The target is a proteinase inhibitor I42 chagasin domain-containing protein from Methanosarcina.

Target sequence: MQELEVLPPINAAVGEIFEISIPSNPSSTGYNCLLSEMPSCVYFVESTYVPDEPTIPGKGGTSNFKFVAVESGNGPIIFHSVKFSQPLDILEPTPMQQRFVIVE

Starting nanobody, numbered sequentially along the chain: QVKLEESGGGLVQAGRSLRLSCAASEHIPSDYLMGWFRQAPGKERESVAVILESKGIRSYADSVKGRFTISRDNAKKTLYLQMNSLKPEDTAVYYCAAVARNRIGFGSWGQGTQVTVSS

Co-folded model of the target and the binder:
Amino acid sequence: MQELEVLPPINAAVGEIFEISIPSNPSSTGYNCLLSEMPSCVYFVESTYVPDEPTIPGKGGTSNFKFVAVESGNGPIIFHSVKFSQPLDILEPTPMQQRFVIVE
Amino acid sequence: QVKLEESGGGLVQAGRSLRLSCAASEHIPSDYLMGWFRQAPGKERESVAVILESKGIRSYADSVKGRFTISRDNAKKTLYLQMNSLKPEDTAVYYCAAVARNRIGFGSWGQGTQVTVSS
């Protein structure tokens, strides 16, 4: 998984639904993008994976993470890319990625 | 572990109304975020409406604002979605979900209920 580009903070109003989209190719690379931290001003709703078109084995896609802003605040939403090796006694951490959110 | 069960879907003519229900196996605290989501064939799942009682929040996707209303009945442990002025583009499987404050990765989801809107 590649790191997120440096992007300006997400600005959200209380009650707003927003997404963070991360390019990923878990079927080809074995790396999965995991949400690991978020500020208390948001709730995590779900993640989904949208394959790039055309959908063929090994072609990548986008991991989408949906949130709801619930109170004023700010902080980073943090993702880790992780690969589970065989045998499963090895976890290979990868660079932390983040997107800052400001809720007003 | 909370179990969620959607009901109330069906085939309906455009312009008509349906009310979806989501029955919970136990009381869901007011600081859980609850919501309705939908997925049409060949499309990604999208948020439709969310409610967070502890903060007085009810929020809707732009495509349904003014037509859909989310509500909770805590005595009945049920989440509702009132869908008025239905359009063919509202055709989808509708899911309810509940997530705790600060929960990462794990929400409770129902099995879905089909809504089909004919022209």

All structures and binding outcomes here come from computed models of the complex, not from measurements.

With tryptophan in place of Leu33 in the nanobody's CDR1, the first variant is a much poorer predicted binder than the starting design, which remains the baseline. Leucine rests against the target's Tyr43 and Val68, whereas the variant cannot be placed reliably on the target. The indole ring is probably too large for that spot.

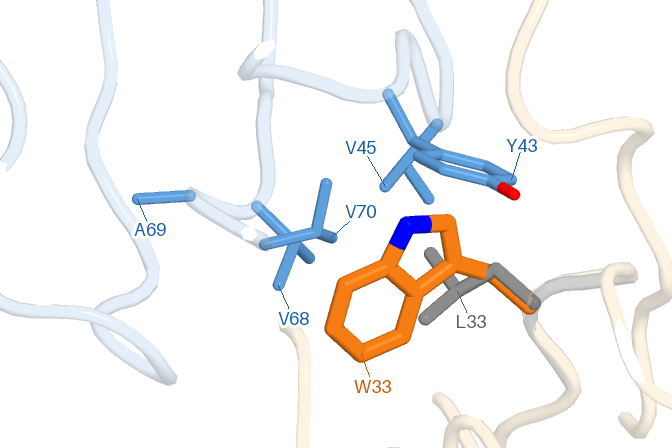
Tryptophan in place of Leu33, laid onto the earlier pose near target Tyr43 and Val68, with the old side chain gray, the new one orange and target residues blue. In every panel, a dashed line is a polar contact in that particular model; the text counts only contacts that most of the models share.

Isoleucine in place of both Leu52 in CDR2 and Arg103 in CDR3 gives a poorer predicted binder. Leu52 lies against target Tyr43 and Val70, while Arg103 only grazes Met38 and Phe44. The binding mode becomes uncertain, perhaps because isoleucine branches closer to the backbone than leucine, though either replacement could be responsible.

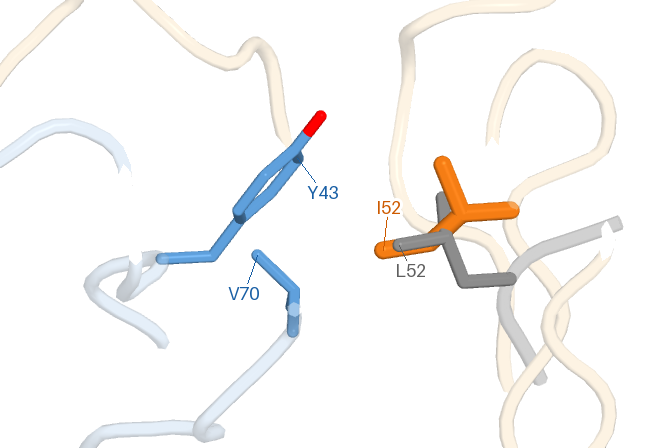
Isoleucine in place of Leu52, with target Tyr43 and Val70.

Phenylalanine in place of Leu33, together with isoleucine in place of Arg103, makes a much poorer predicted binder. No dependable pose emerges. Crowding by a rigid ring at target Tyr43 and Val68 would fit the tryptophan result, but the two replacements are not separated.

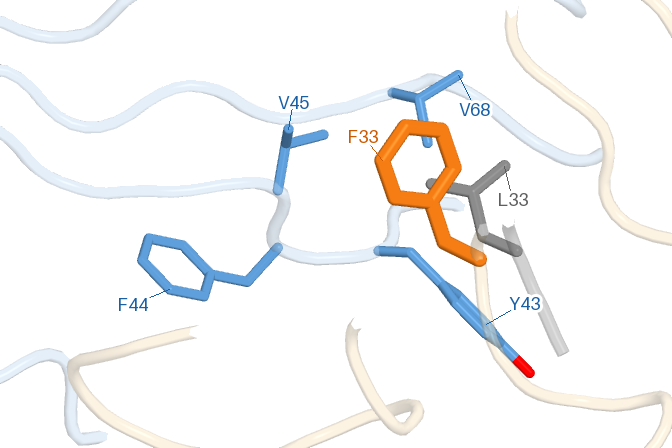
Phenylalanine in place of Leu33, with target Tyr43, Phe44, Val45 and Val68.

The variant with phenylalanine in place of Leu52 and serine in place of Asn102 is a poorer predicted binder, and its placement is uncertain. Asn102 hardly reaches target Met38 and Ser40, so suspicion falls more on the added bulk beside Tyr43 and Val70.

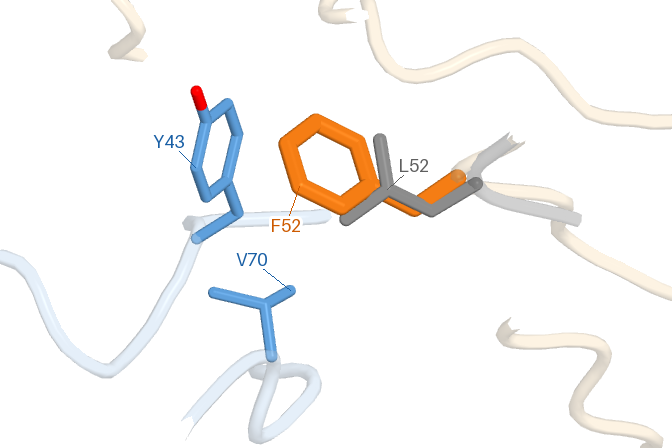
Phenylalanine in place of Leu52, with target Tyr43 and Val70.

Pairing proline in place of Leu33 with phenylalanine in place of Ile57 yields a much poorer predicted binder. Both original residues make hydrophobic contacts, with Ile57 in CDR2 covering target Val14 and Val70. Proline constrains the backbone and phenylalanine needs more room, so either might explain the lack of a trustworthy pose.

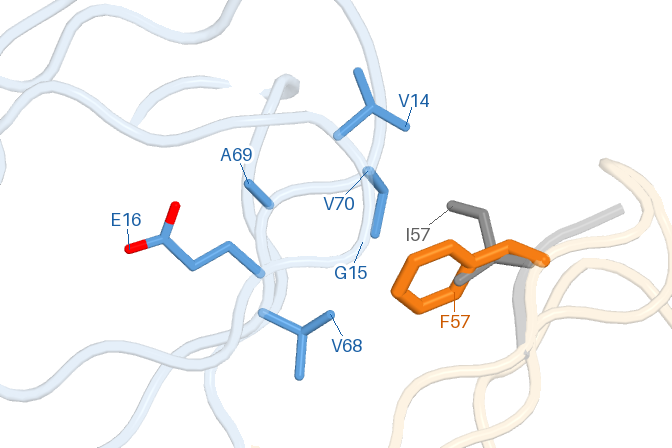
Phenylalanine in place of Ile57, laid onto the earlier pose near target Val14, Val68 and Val70.

Asparagine in place of Ile57, on its own, produces a much poorer predicted binder with no clear binding mode. It is close to isoleucine in size, which points to polarity: the target's Val14 and Val70 side chains offer an amide no hydrogen-bonding partner.

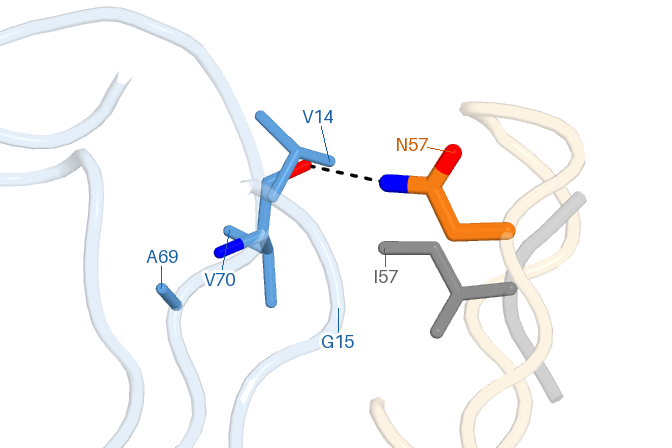
Asparagine in place of Ile57, with target Val14, Gly15 and Val70.

With glutamine in place of Val99 in CDR3, the nanobody is a better predicted binder. Valine only brushes target Tyr43, Phe44 and Val45, while the longer glutamine settles against Tyr43. Elsewhere, the nanobody's Ser47 gains hydrogen bonds to target Glu46 and Lys66, and its Phe106 meets Val45. In exchange, its Asp31 loses a backbone hydrogen bond to Tyr43, and its Arg101 loses both Tyr43 and a salt bridge to Glu71. The benefit may therefore come from a wider shift in fit. This variant becomes the baseline.

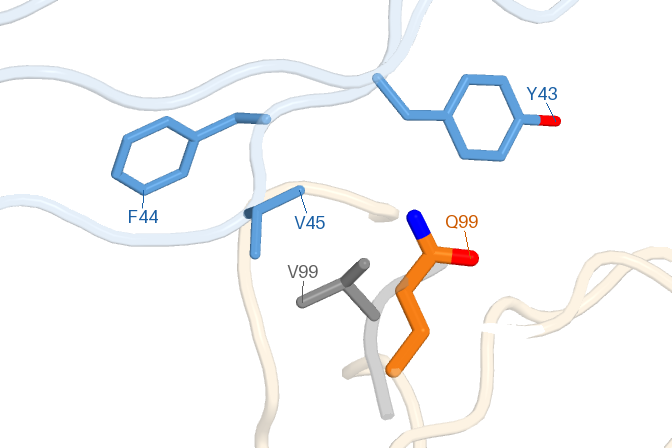
Glutamine in place of Val99, with target Tyr43, Phe44 and Val45.

Putting isoleucine in place of both Leu33 and Gly105 leaves a much poorer predicted binder, without a reliable pose. The first replacement reshapes the contact with target Tyr43 and Val68, and the second adds bulk where glycine skims Phe44. Either could disturb the fit.

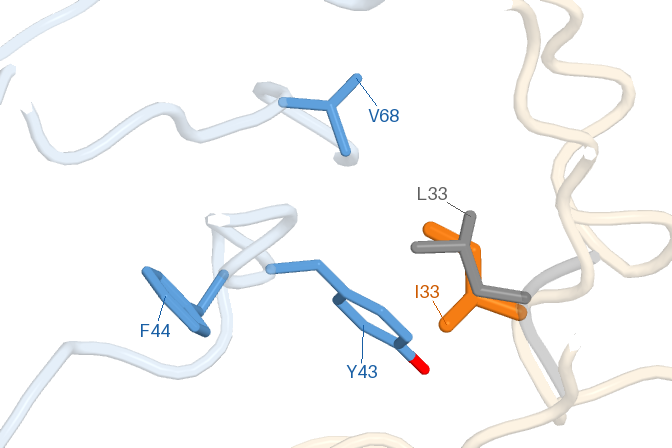
Isoleucine in place of Leu33, with target Tyr43, Phe44 and Val68.

Glutamate in place of Leu52 makes a much poorer predicted binder that cannot be positioned with confidence. Leucine's contact with target Tyr43 and Val70 is largely nonpolar, and burying a carboxylate there would probably cost water interactions that the site cannot repay.

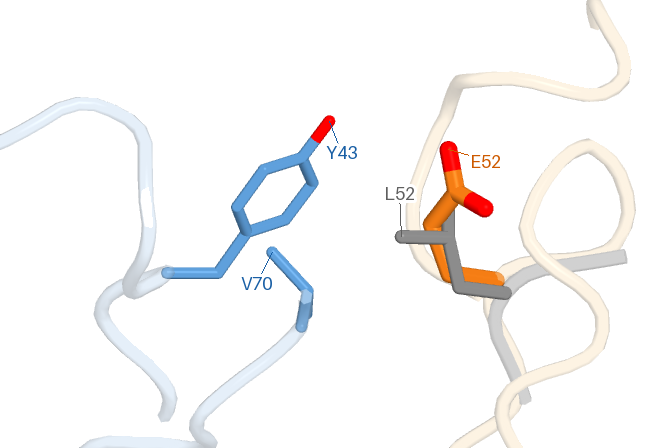
Glutamate in place of Leu52, with target Tyr43 and Val70.

Glycine in place of Leu52, combined with alanine in place of Arg103, is a much poorer predicted binder. The model finds no convincing arrangement. Arg103 makes only glancing contact with target Met38 and Tyr43 in this baseline, so the likelier cause is the gap left against Tyr43 and Val70.

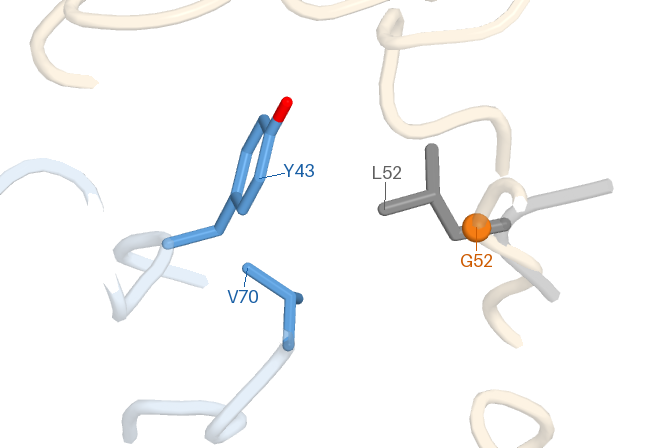
Glycine in place of Leu52, with target Tyr43 and Val70.

Valine in place of Ile57 and phenylalanine in place of Ile104 together give a better predicted binder. Valine gives up target Val14 but keeps a nonpolar contact with Val70. Ile104 by now only grazes target Phe44, whereas the phenylalanine ring spreads across Leu35, Ser36, Glu37 and Met38. The nanobody's Arg103 also engages Met38, including a hydrogen bond to its backbone, and Asp31 recovers its bond to Tyr43, though framework Glu44 leaves target Thr48. The broader CDR3 contact is a plausible explanation, but neither replacement is tested alone. Both join the baseline.

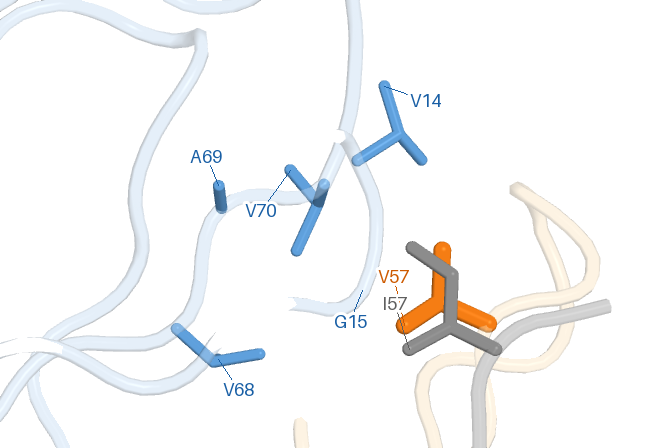
Valine in place of Ile57, with target Val14, Val68 and Val70.

With proline in place of Phe104, the variant is a comparable predicted binder, and the baseline keeps phenylalanine. Proline retains only target Met38, which the nanobody's Arg103 now lets go, while Gln99 trades its Tyr43 contact for a hydrogen bond to the target's Phe44 backbone. That bond or a stiffer loop may compensate. Either way, the broad aromatic contact does not appear essential.

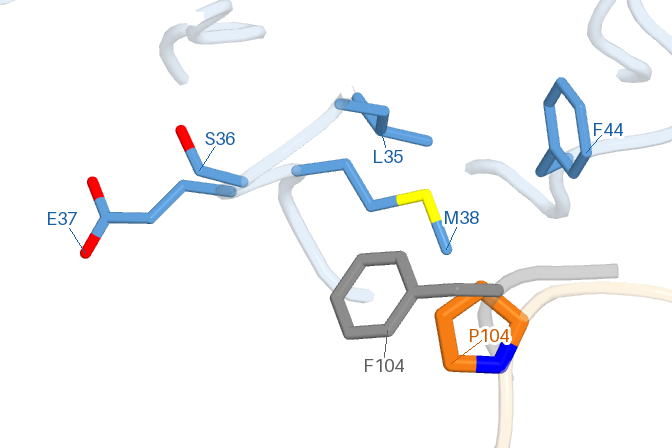
Proline in place of Phe104, with target Leu35, Ser36, Glu37 and Met38.

Asparagine in place of Asp31, alongside lysine in place of Gly105, results in a poorer predicted binder. Position 31 keeps its bond to target Tyr43, which uses the nanobody's backbone. Lysine presses against target Phe44 more than glycine does, but the neighboring Arg103 loses Met38 and Phe104 loses Ser36. A side chain at 105 may be nudging the loop out of position.

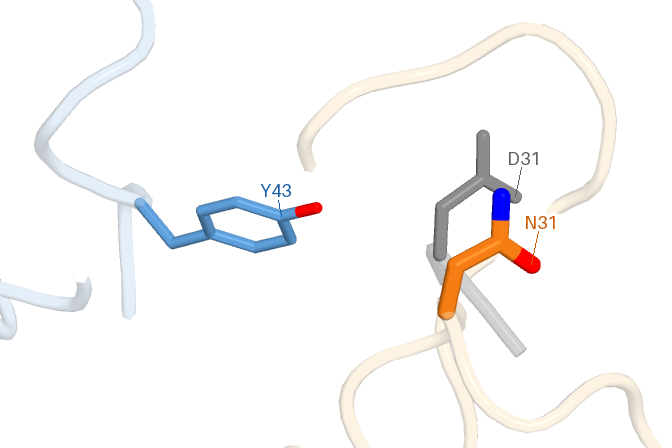
Asparagine in place of Asp31, with target Tyr43.

The variant carrying serine in place of Arg103 and tyrosine in place of Phe106 is a better predicted binder. Serine gives up arginine's hold on target Met38. Tyrosine keeps the ring against target Val45 and adds a hydrogen bond to its backbone, presumably through the hydroxyl. The nanobody's Gln99 switches from Tyr43 to a hydrogen bond with the Phe44 backbone, its Glu44 regains Thr48 and its Lys55 reaches Val70, while its Phe37 leaves Val45. Bonding to this target strand may outweigh the losses, though the replacements share the credit. Both are carried forward.

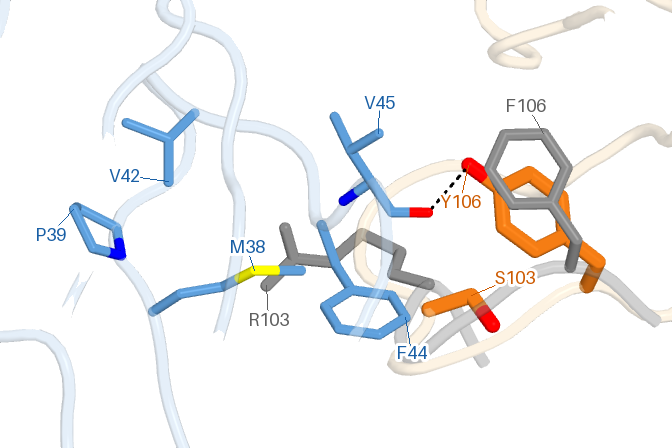
Serine in place of Arg103 and tyrosine in place of Phe106, with target Met38, Phe44 and Val45.

Glycine in place of Asp31 and leucine in place of Tyr106 make a poorer predicted binder. The backbone bond from position 31 to target Tyr43 survives, but leucine holds no lasting contact with the target. The nanobody's Leu33 and Phe37 move onto Val45, and its contacts from Leu33 to Val68 and Glu44 to Thr48 disappear, as does a hydrogen bond from Ser47 to Glu46. The interface seems to rearrange around the missing ring.

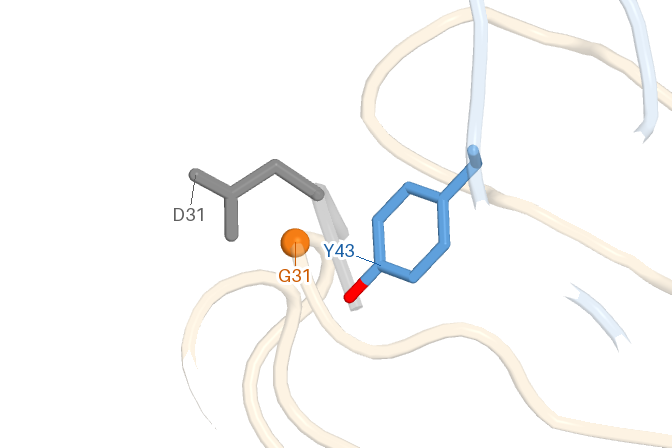
Glycine in place of Asp31, with target Tyr43.

Threonine in place of Ser59 in CDR2 is neither a better nor a poorer predicted binder, so serine stays. Serine hydrogen-bonds to the target's Gly15 backbone and touches Ile17. Threonine rests against both without that bond, apparently an even trade.

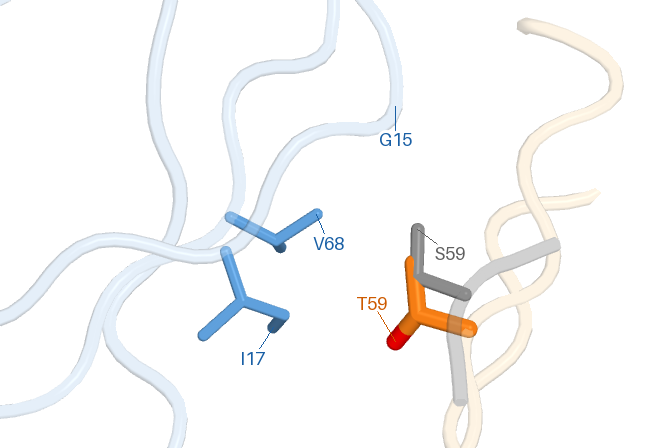
Threonine in place of Ser59, with target Gly15, Ile17 and Val68.

With valine in place of Asp31 and phenylalanine in place of Tyr106, the nanobody is a poorer predicted binder. Position 31 again keeps its backbone bond, and the nanobody's Ser47 gains a hydrogen bond to target Lys66. Phenylalanine still covers target Val45 but cannot bond to its backbone. This supports a role for the tyrosine hydroxyl, although losing aspartate may also matter.

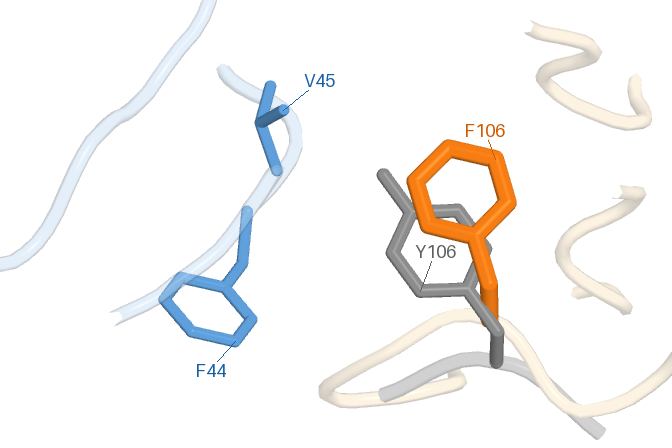
Phenylalanine in place of Tyr106, with target Phe44 and Val45.

Phenylalanine in place of Leu33 plus histidine in place of Leu52 gives a much poorer predicted binder, with no credible pose. The leucines share target Tyr43 and reach Val68 and Val70 respectively. Two rigid rings, one of them polar, probably cannot reproduce that fit.

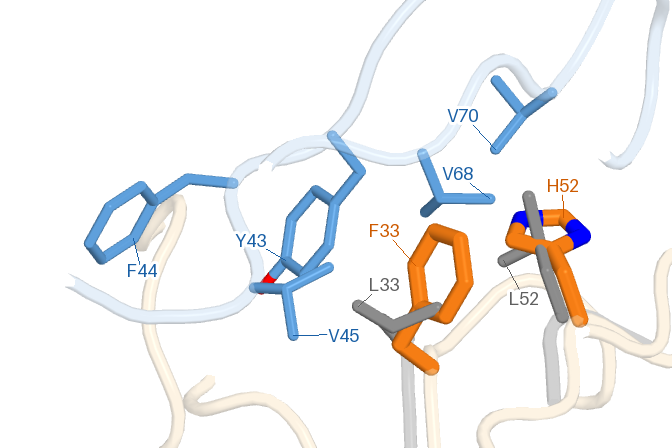
Phenylalanine in place of Leu33 and histidine in place of Leu52, with target Tyr43, Val68 and Val70.

A variant with arginine in place of Phe104 and serine in place of Tyr106 is a much poorer predicted binder. Arginine swaps the broad contact from target Leu35 to Met38 for a hydrogen bond to the Leu35 backbone, and serine is too short to stay on Val45. The nanobody's Leu33 and Phe37 again shift onto Val45, and its Glu44 loses Thr48. Since proline is tolerated at 104, the drop may reflect the new charge, the missing tyrosine or both.

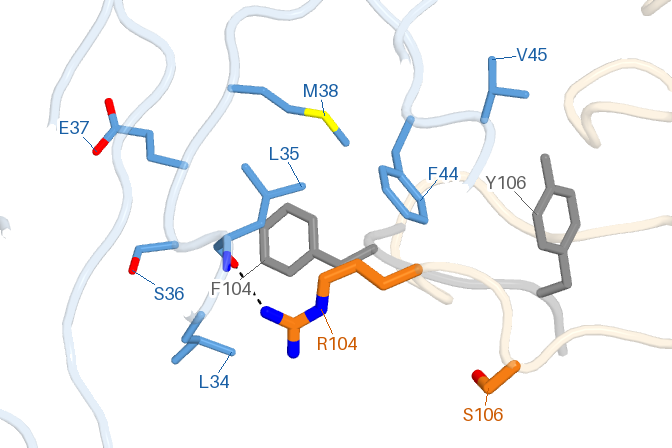
Arginine in place of Phe104 and serine in place of Tyr106, with target Leu35, Met38 and Val45.

The best design overall carries Val57, Gln99, Ser103, Phe104 and Tyr106. It is a much better predicted binder than the start, and its interface is confidently modelled.

Final sequence: QVKLEESGGGLVQAGRSLRLSCAASEHIPSDYLMGWFRQAPGKERESVAVILESKGVRSYADSVKGRFTISRDNAKKTLYLQMNSLKPEDTAVYYCAAQARNSFGYGSWGQGTQVTVSS

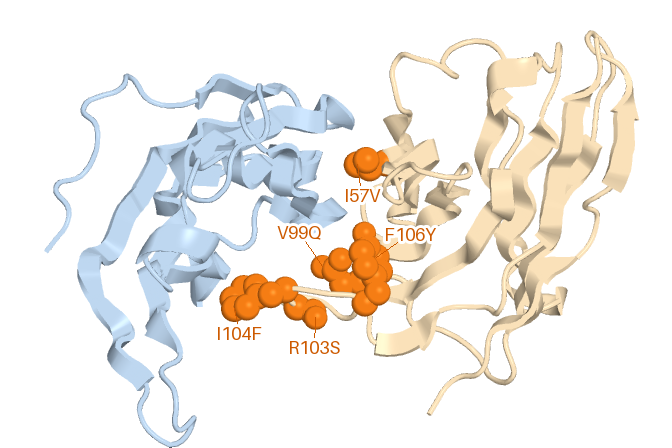
The final complex, with the target pale blue, the nanobody pale orange and the side chains that differ from the start as orange spheres.

The predictions favor a close aliphatic fit over the target's Tyr43, Val68 and Val70, supplied by leucines at nanobody positions 33 and 52 and a modest nonpolar residue such as valine at 57. Every variant that changes either leucine fares worse, although most carry a second replacement. The clearest things to avoid are a large ring at 33, a negative charge at 52 and an amide at 57.

Along the target's Phe44 and Val45, the models favor side chains that reach the backbone: glutamine at 99 and tyrosine at 106, whose ring also covers Val45. Glycine is the safer choice at 105. Position 104 accepts phenylalanine or proline against target Met38, position 103 can be small, and 59 takes serine or threonine. Around the edge, the final model has the nanobody's Lys55 and Arg101 paired with target Glu71, its Ser47 bonded to Glu46 and its Asp31 backbone bonded to Tyr43. These look worth preserving, though no variant isolates their contributions.